# Side-chain swaps in a nanobody against HypA

The starting design is a nanobody modelled against HypA, an archaeal hydrogenase maturation factor. Every structure and binding outcome here is computed; none is measured.

Target sequence: MHDAVIAKSILRDLEQYGSIKKAYLEIGELFGIEPDHLLEHLKEVSDIEFDVVQSKSEVICKDCKFKGQANITMRMHDFVLYDCPKCGSSVEVIKGDKIIIVKVEK

Starting nanobody: EVQLVESGGGVVQPGGSLRLSCAASGSIGDLLFMAWYRQAPGKQRELVALITREGETGSADSVKGRFTISRVNAKDTVYLQMNSLRPEDTALYYCYMRGRKGYERPQYWGQGTLVTVSS

Backbone model:
Amino acid sequence: MHDAVIAKSILRDLEQYGSIKKAYLEIGELFGIEPDHLLEHLKEVSDIEFDVVQSKSEVICKDCKFKGQANITMRMHDFVLYDCPKCGSSVEVIKGDKIIIVKVEK
Amino acid sequence: EVQLVESGGGVVQPGGSLRLSCAASGSIGDLLFMAWYRQAPGKQRELVALITREGETGSADSVKGRFTISRVNAKDTVYLQMNSLRPEDTALYYCYMRGRKGYERPQYWGQGTLVTVSS
């Protein structure tokens, strides 16, 4: 299951912080994995406590110069498609397409 | 660097058929999905069809029943079979692939291949 691969990758990246009790993760809405699904996989492979929240996107449209939240046009199992809400063109993502380790607590 | 190379575009009469293909020049790794987009002059780029690694497909209503997306398993190659072509299908067709690398999802675009349908 590909969510388990994502969870293991996050745990490998967390090793750089040493021993930790809690990690705060942010999942961009354009990444396409629901926070609850990621949390379940993290719990299966780690005793670390996790706080997982979803964040809004910010995109720039080079065609019409819109800047703001993307328009999500299709939701698949583990990804989404999106465009400019003003003109429908492809957009450049400033934020909201990644999982970010926001902070950790030891 | 990975590049996508499209081929199979050309000039065809209405009612004709074309088969587009797209291959990656290097390894993308694990693929999330592959797709074809198109852009006609003066119009926005639109999704034509997509296919996931698991074989799930989606397509625009305007091409349903006429276009079929397919892939070769274990290769980074995608095809678009276009049948019953119409003048409104005239566009630059772009290949798109979305990779999966841990929790990163890199995007790849081709430069496009031109399809012209004219009587």

Numbering runs sequentially along each chain, without an antibody scheme.

The nanobody's Leu32 and Phe33 in CDR1 and Thr52 in CDR2 gather around target Phe79. From CDR3, Tyr103 lies against a target helix, while Arg100 and Arg105 reach target Asp78. Framework Gln44 hydrogen-bonds to the backbone of target Cys87. Each variant is built on the running best and compared with it.

## Leu32Ile and Tyr103Thr

Binder Leu32 touches target Phe79. Binder Tyr103 covers target Ile6, Ser9, Ile10, Asp13, Phe31 and Ile99, and hydrogen-bonds to Asp13. Is this pair of swaps bad news for binding?

Prediction: Yes, it's bad news.

No reliable pose emerges. Threonine probably covers less of the greasy patch, but either swap could be responsible.

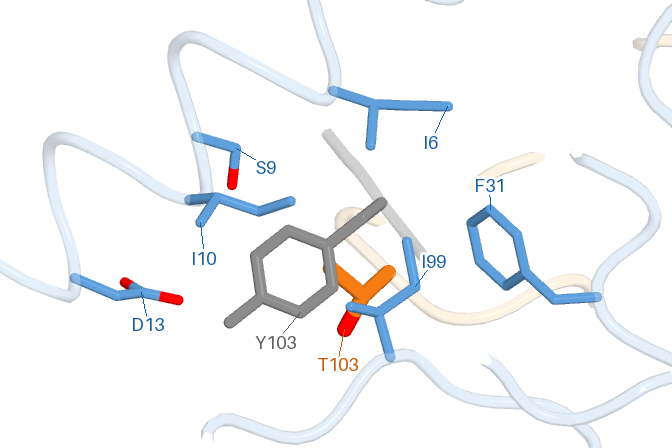
Tyr103Thr beside target Ile6, Ile10 and Phe31, with the old side chain gray, the new one orange and target residues blue. The close-ups each come from a single predicted structure, whose polar contacts are dashed; the text counts only contacts that most of the models share.

## Leu32Trp and Tyr103Ile

Again the swaps replace binder Leu32, on target Phe79, and binder Tyr103, on the helix. What affinity change is expected?

Prediction: A decrease.

The nanobody finds no dependable placement. Both new residues are hydrophobic, so greasiness alone seems insufficient.

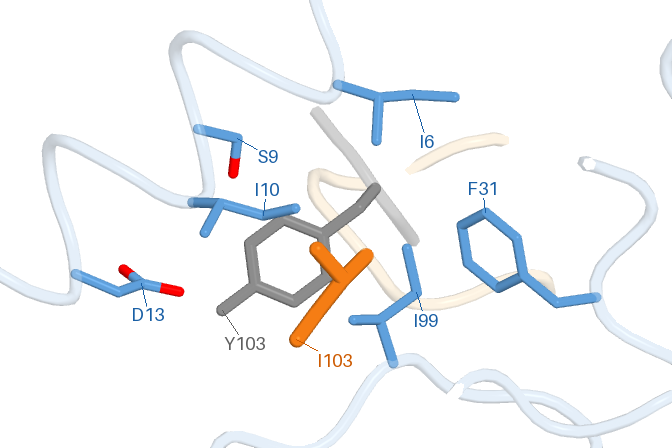
Tyr103Ile beside target Ile6, Ile10 and Ile99.

## Asp30Ile

Binder Asp30, in CDR1, has no lasting contact with the target. What does isoleucine here do to affinity?

Prediction: It lowers it.

The pose becomes uncertain, which the contacts do not explain. Aspartate may help shape the loop.

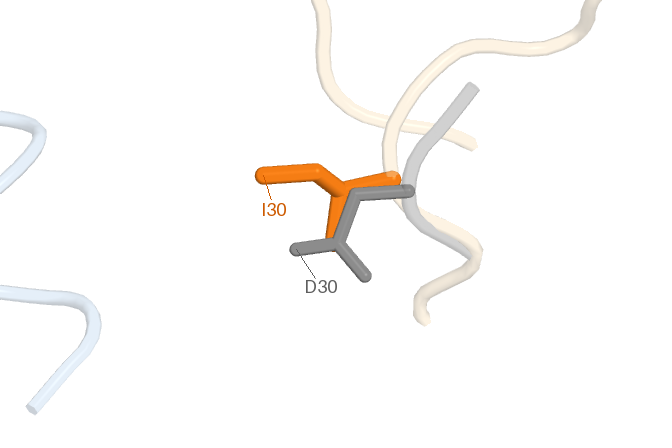
Asp30Ile laid onto the earlier pose, with no target residue near enough to draw.

## Thr52Lys and Tyr103Ser

Binder Thr52 rests on target Phe79, and binder Tyr103 spans the helix patch. With these swaps, is binding tightened or loosened?

Prediction: Loosened, by the look of it.

No convincing complex forms. A charge beside Phe79 and a tiny polar residue on the patch are both plausible causes.

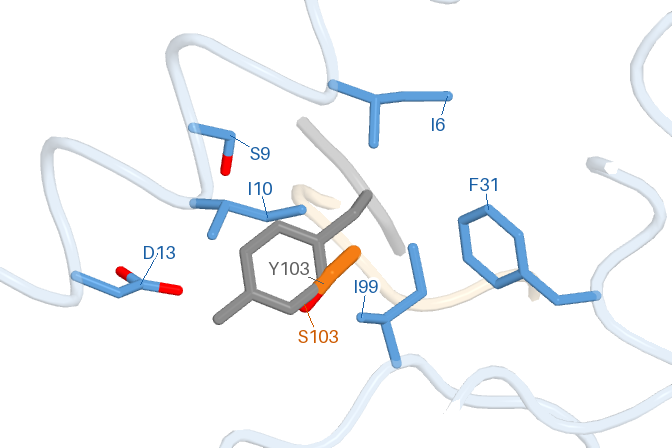
Tyr103Ser beside target Ser9, Ile10 and Asp13.

## Tyr103Val and Gln107Phe

Binder Tyr103 lies on the helix, while binder Gln107, also in CDR3, makes no consistent target contact. Does this variant bind more tightly than the running best?

Prediction: No, less tightly.

The placement is again unclear, and the two swaps cannot be judged separately. The starting design remains the running best.

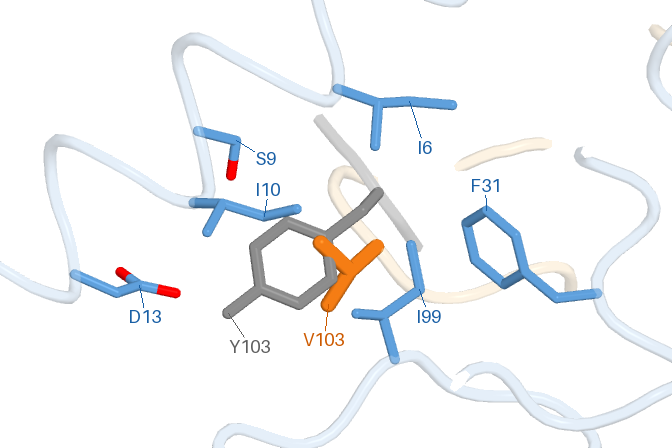
Tyr103Val beside target Ile10, Phe31 and Ile99.

## Arg100Val

Binder Arg100 leans on target His2 and forms a salt bridge with target Asp78. If we swap it for valine, do we lose affinity?

Prediction: No, we gain it.

Valine keeps the His2 contact but gives up the salt bridge, and binder Glu56 leaves target Met76. A compact nonpolar group may fit here better than a long, flexible, charged one. Arg100Val is carried forward.

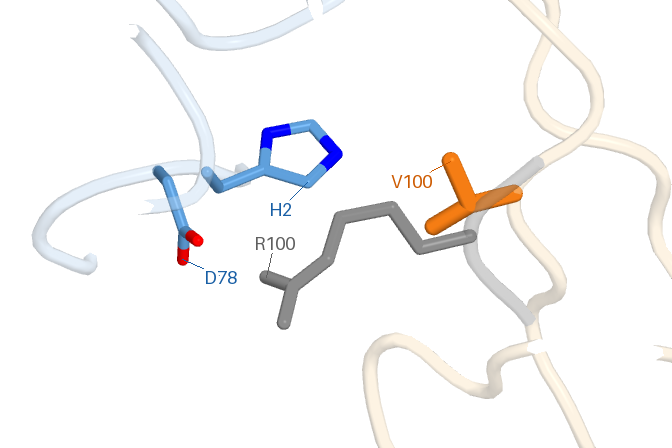
Arg100Val beside target His2 and Asp78.

## Arg53Ser

Binder Arg53, in CDR2, only grazes target His2. Is serine here bad news for binding?

Prediction: No, neither good nor bad.

Serine grazes His2 too, suggesting that the long side chain contributes little. The running best keeps Arg53.

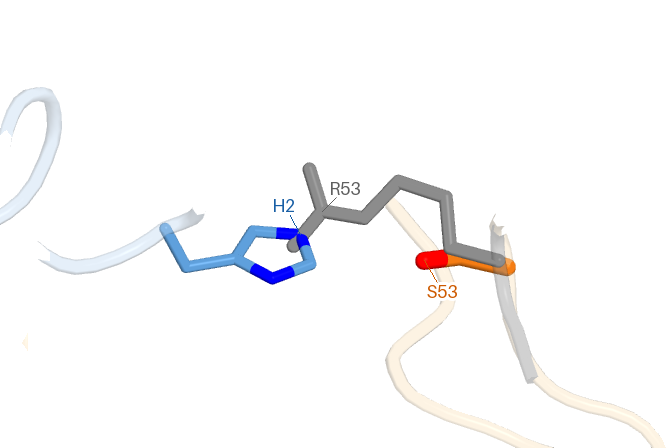
Arg53Ser beside target His2.

## Gly58Glu and Tyr103Leu

Binder Gly58, in CDR2, has no regular target contact. In the running best, binder Tyr103 touches target Ser9, Ile10, Asp13 and Ile99, still hydrogen-bonding to Asp13. What is the expected affinity change?

Prediction: A large increase.

Binder Glu58 meets target Met76. Binder Leu103 nestles against target Ile10 and Ile99 and makes a backbone-to-backbone hydrogen bond with Ile99. Elsewhere, binder Arg98 gains a hydrogen bond to the backbone of target Val80, and binder Gln107 gains one to target Tyr82.

Leucine may let CDR3 settle against the target's strands, though the credit cannot be divided between the swaps. Both are carried forward.

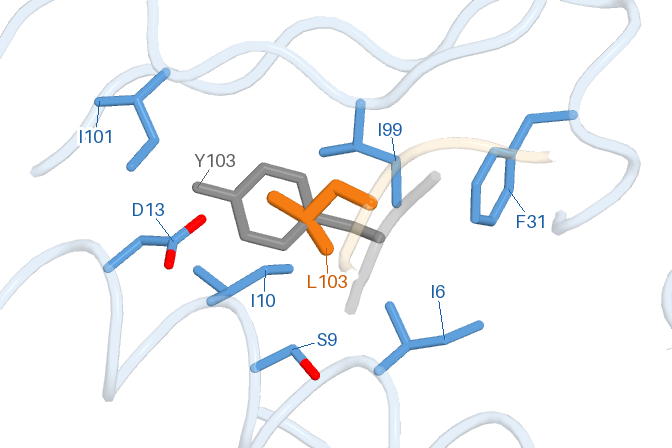
Tyr103Leu beside target Ile10, Asp13 and Ile99.

## Leu103Ala

Binder Leu103 sits on target Ile10 and Ile99, with its backbone bonded to Ile99. What does alanine do to affinity?

Prediction: It lowers it sharply.

Alanine loses those contacts and merely brushes target Phe31. Binder Arg105 picks up target Ile33, but binder Arg98 loses its bond to target Val80. This single swap suggests that leucine's bulk anchors the surrounding loop.

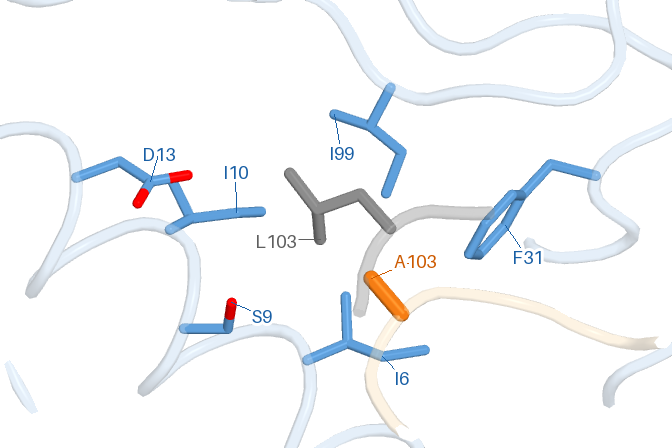
Leu103Ala beside target Ile10, Phe31 and Ile99.

## Leu32Tyr

Binder Leu32 now touches both His2 and Phe79 on the target. With tyrosine, is binding tightened or loosened?

Prediction: Loosened, it appears.

Tyrosine holds no stable contact. Binder Leu50 reaches target Met76 and binder Arg105 forms a backbone bond with target Asp97, but these do not compensate. The ring may be too bulky for the spot.

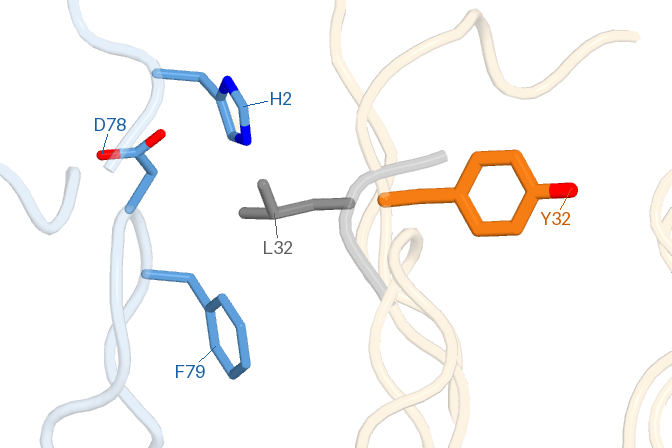
Leu32Tyr beside target His2, Asp78 and Phe79.

## Leu32Thr

This swap puts a smaller residue in place of binder Leu32, against target His2 and Phe79. Does the variant bind more tightly than the running best?

Prediction: No, less tightly.

Threonine only skims Phe79. With larger and smaller replacements both faring worse, the site seems to suit leucine's size and shape.

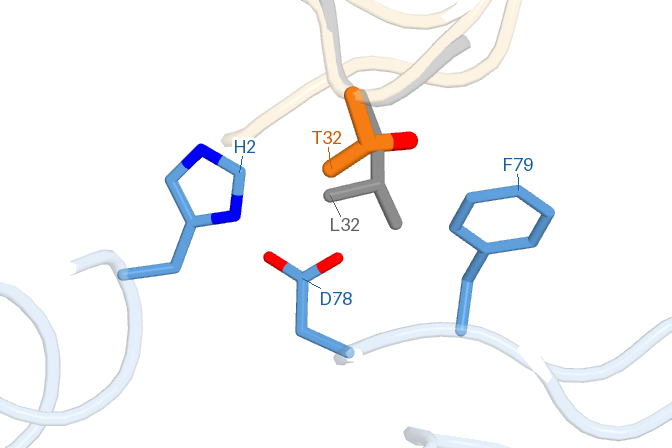
Leu32Thr beside target His2, Asp78 and Phe79.

## Arg98Lys

Binder Arg98, in CDR3, hydrogen-bonds to the backbone of target Val80 and lies against target Tyr82. If we swap it for lysine, do we lose affinity?

Prediction: Yes, affinity falls.

Lysine hydrogen-bonds to Tyr82 but misses Val80, while binder Gln44 gains contact with target Gly88. The charge is unchanged, so arginine's reach and hydrogen-bonding geometry probably matter.

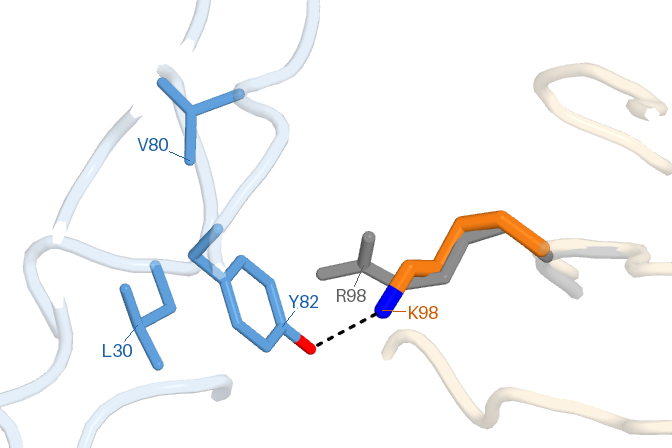
Arg98Lys beside target Leu30, Val80 and Tyr82.

## Glu104Tyr and Arg105Gly

In CDR3, binder Glu104 rests against target Lys98. Binder Arg105 touches target Phe31 and hydrogen-bonds to the backbones of that residue and target Asp78. Are these swaps bad news for binding?

Prediction: Yes, very bad news.

No trustworthy pose remains. Removing the acid beside the target's lysine could hurt, as could making the loop floppier with glycine.

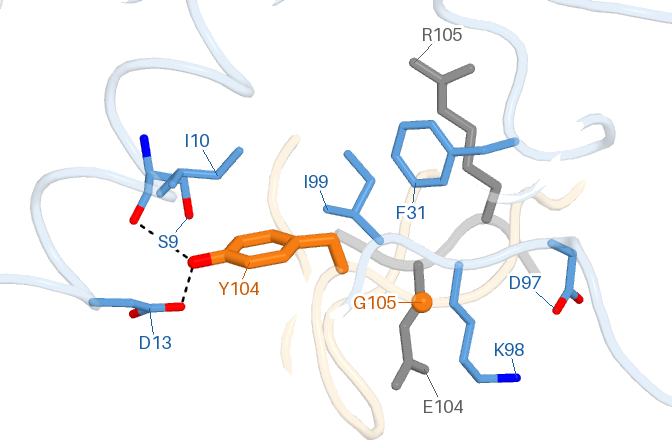
Glu104Tyr and Arg105Gly beside target Phe31, Asp97 and Lys98.

## Arg98Asn

Here a short, neutral amide replaces binder Arg98, which engages target Val80 and Tyr82. What affinity change is expected?

Prediction: A decrease.

Asparagine loses touch with the target, and binder Glu54 ends up near the like-charged target Asp78. As with lysine, the inability to reach Val80 is a likely cause.

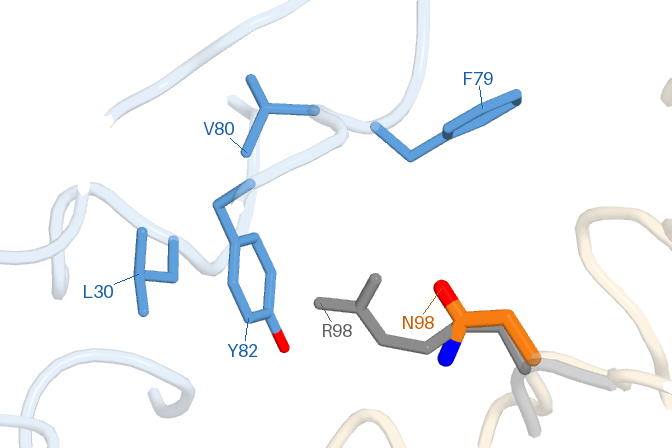
Arg98Asn beside target Leu30, Val80 and Tyr82.

## Arg105Lys and Gln107Asn

Binder Arg105 engages target Phe31 and Asp78. Binder Gln107 hydrogen-bonds to target Tyr82 and the backbone of target Val91. What do these conservative swaps do to affinity?

Prediction: They lower it greatly.

Lysine preserves arginine's contacts, and binder Leu103 adds target Ser9. The shorter asparagine keeps Tyr82 but loses Val91. That lost bond is a suspect, though neither swap is tested alone.

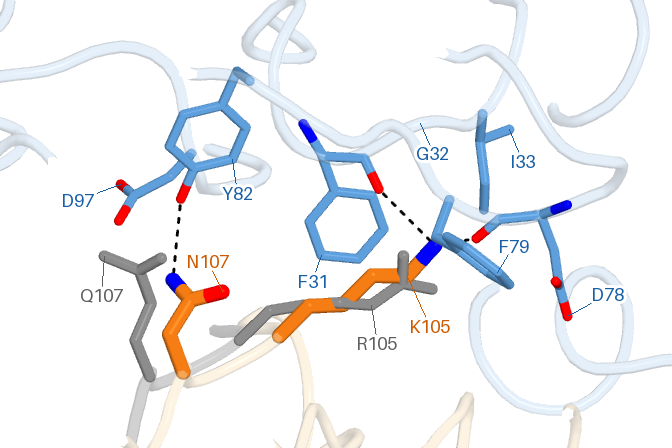
Arg105Lys and Gln107Asn beside target Phe31, Asp78 and Tyr82.

## Arg105Ser

Binder Arg105 lies on target Phe31 and bonds to the backbones of target Phe31 and Asp78. With serine, is binding tightened or loosened?

Prediction: Tightened, by the look of it.

Serine gives up those hydrogen bonds but stays on Phe31 and makes a backbone-to-backbone bond with target Asp97. Binder Val100 gains target Phe31, and binder Leu103 gains target Ser9. A small side chain may let CDR3 sit closer, outweighing binder Glu54's approach to the like-charged target Asp78. Arg105Ser is carried forward.

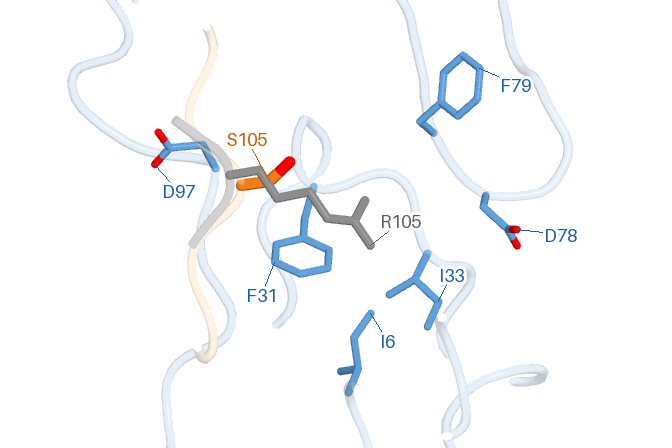
Arg105Ser beside target Phe31, Asp78 and Asp97.

## The final design

The best design overall combines Gly58Glu, Arg100Val, Tyr103Leu and Arg105Ser. It is predicted to bind far more strongly than the start, with a confidently modelled interface.

Final nanobody: EVQLVESGGGVVQPGGSLRLSCAASGSIGDLLFMAWYRQAPGKQRELVALITREGETESADSVKGRFTISRVNAKDTVYLQMNSLRPEDTALYYCYMRGVKGLESPQYWGQGTLVTVSS

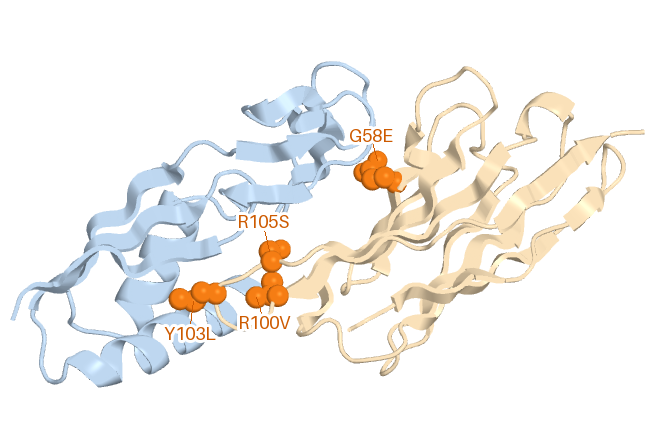
The final complex, with the target pale blue, the binder pale orange and side chains that differ from the start as orange spheres.

## What HypA wants from a binder

The predictions favor well-fitted nonpolar side chains on two patches. On the first, binder Leu103 covers target Ser9, Ile10 and Ile99, while binder Val100 meets target Ile6 and Phe31. A small serine at binder position 105 suits the edge, where the binder's backbone bonds to target Asp97. On the second, binder Leu32, Phe33 and Thr52 surround target Phe79.

The favored polar contacts need reach. Binder Arg98 bonds to the backbones of target Leu30 and Val80, and binder Gln107 to target Tyr82 and the Val91 backbone. Binder Glu104 stays beside target Lys98, although it and Gln107 are only ever changed alongside other residues. Binder Glu58 has no steady contact in the final model, so its contribution is uncertain.

In the binder, the predictions argue against alanine at 103, tyrosine or threonine at 32, lysine or asparagine at 98, and isoleucine at 30. They also give no reason to protect arginine's contacts with target Asp78: at both 100 and 105, a smaller, uncharged residue improves the computed binding.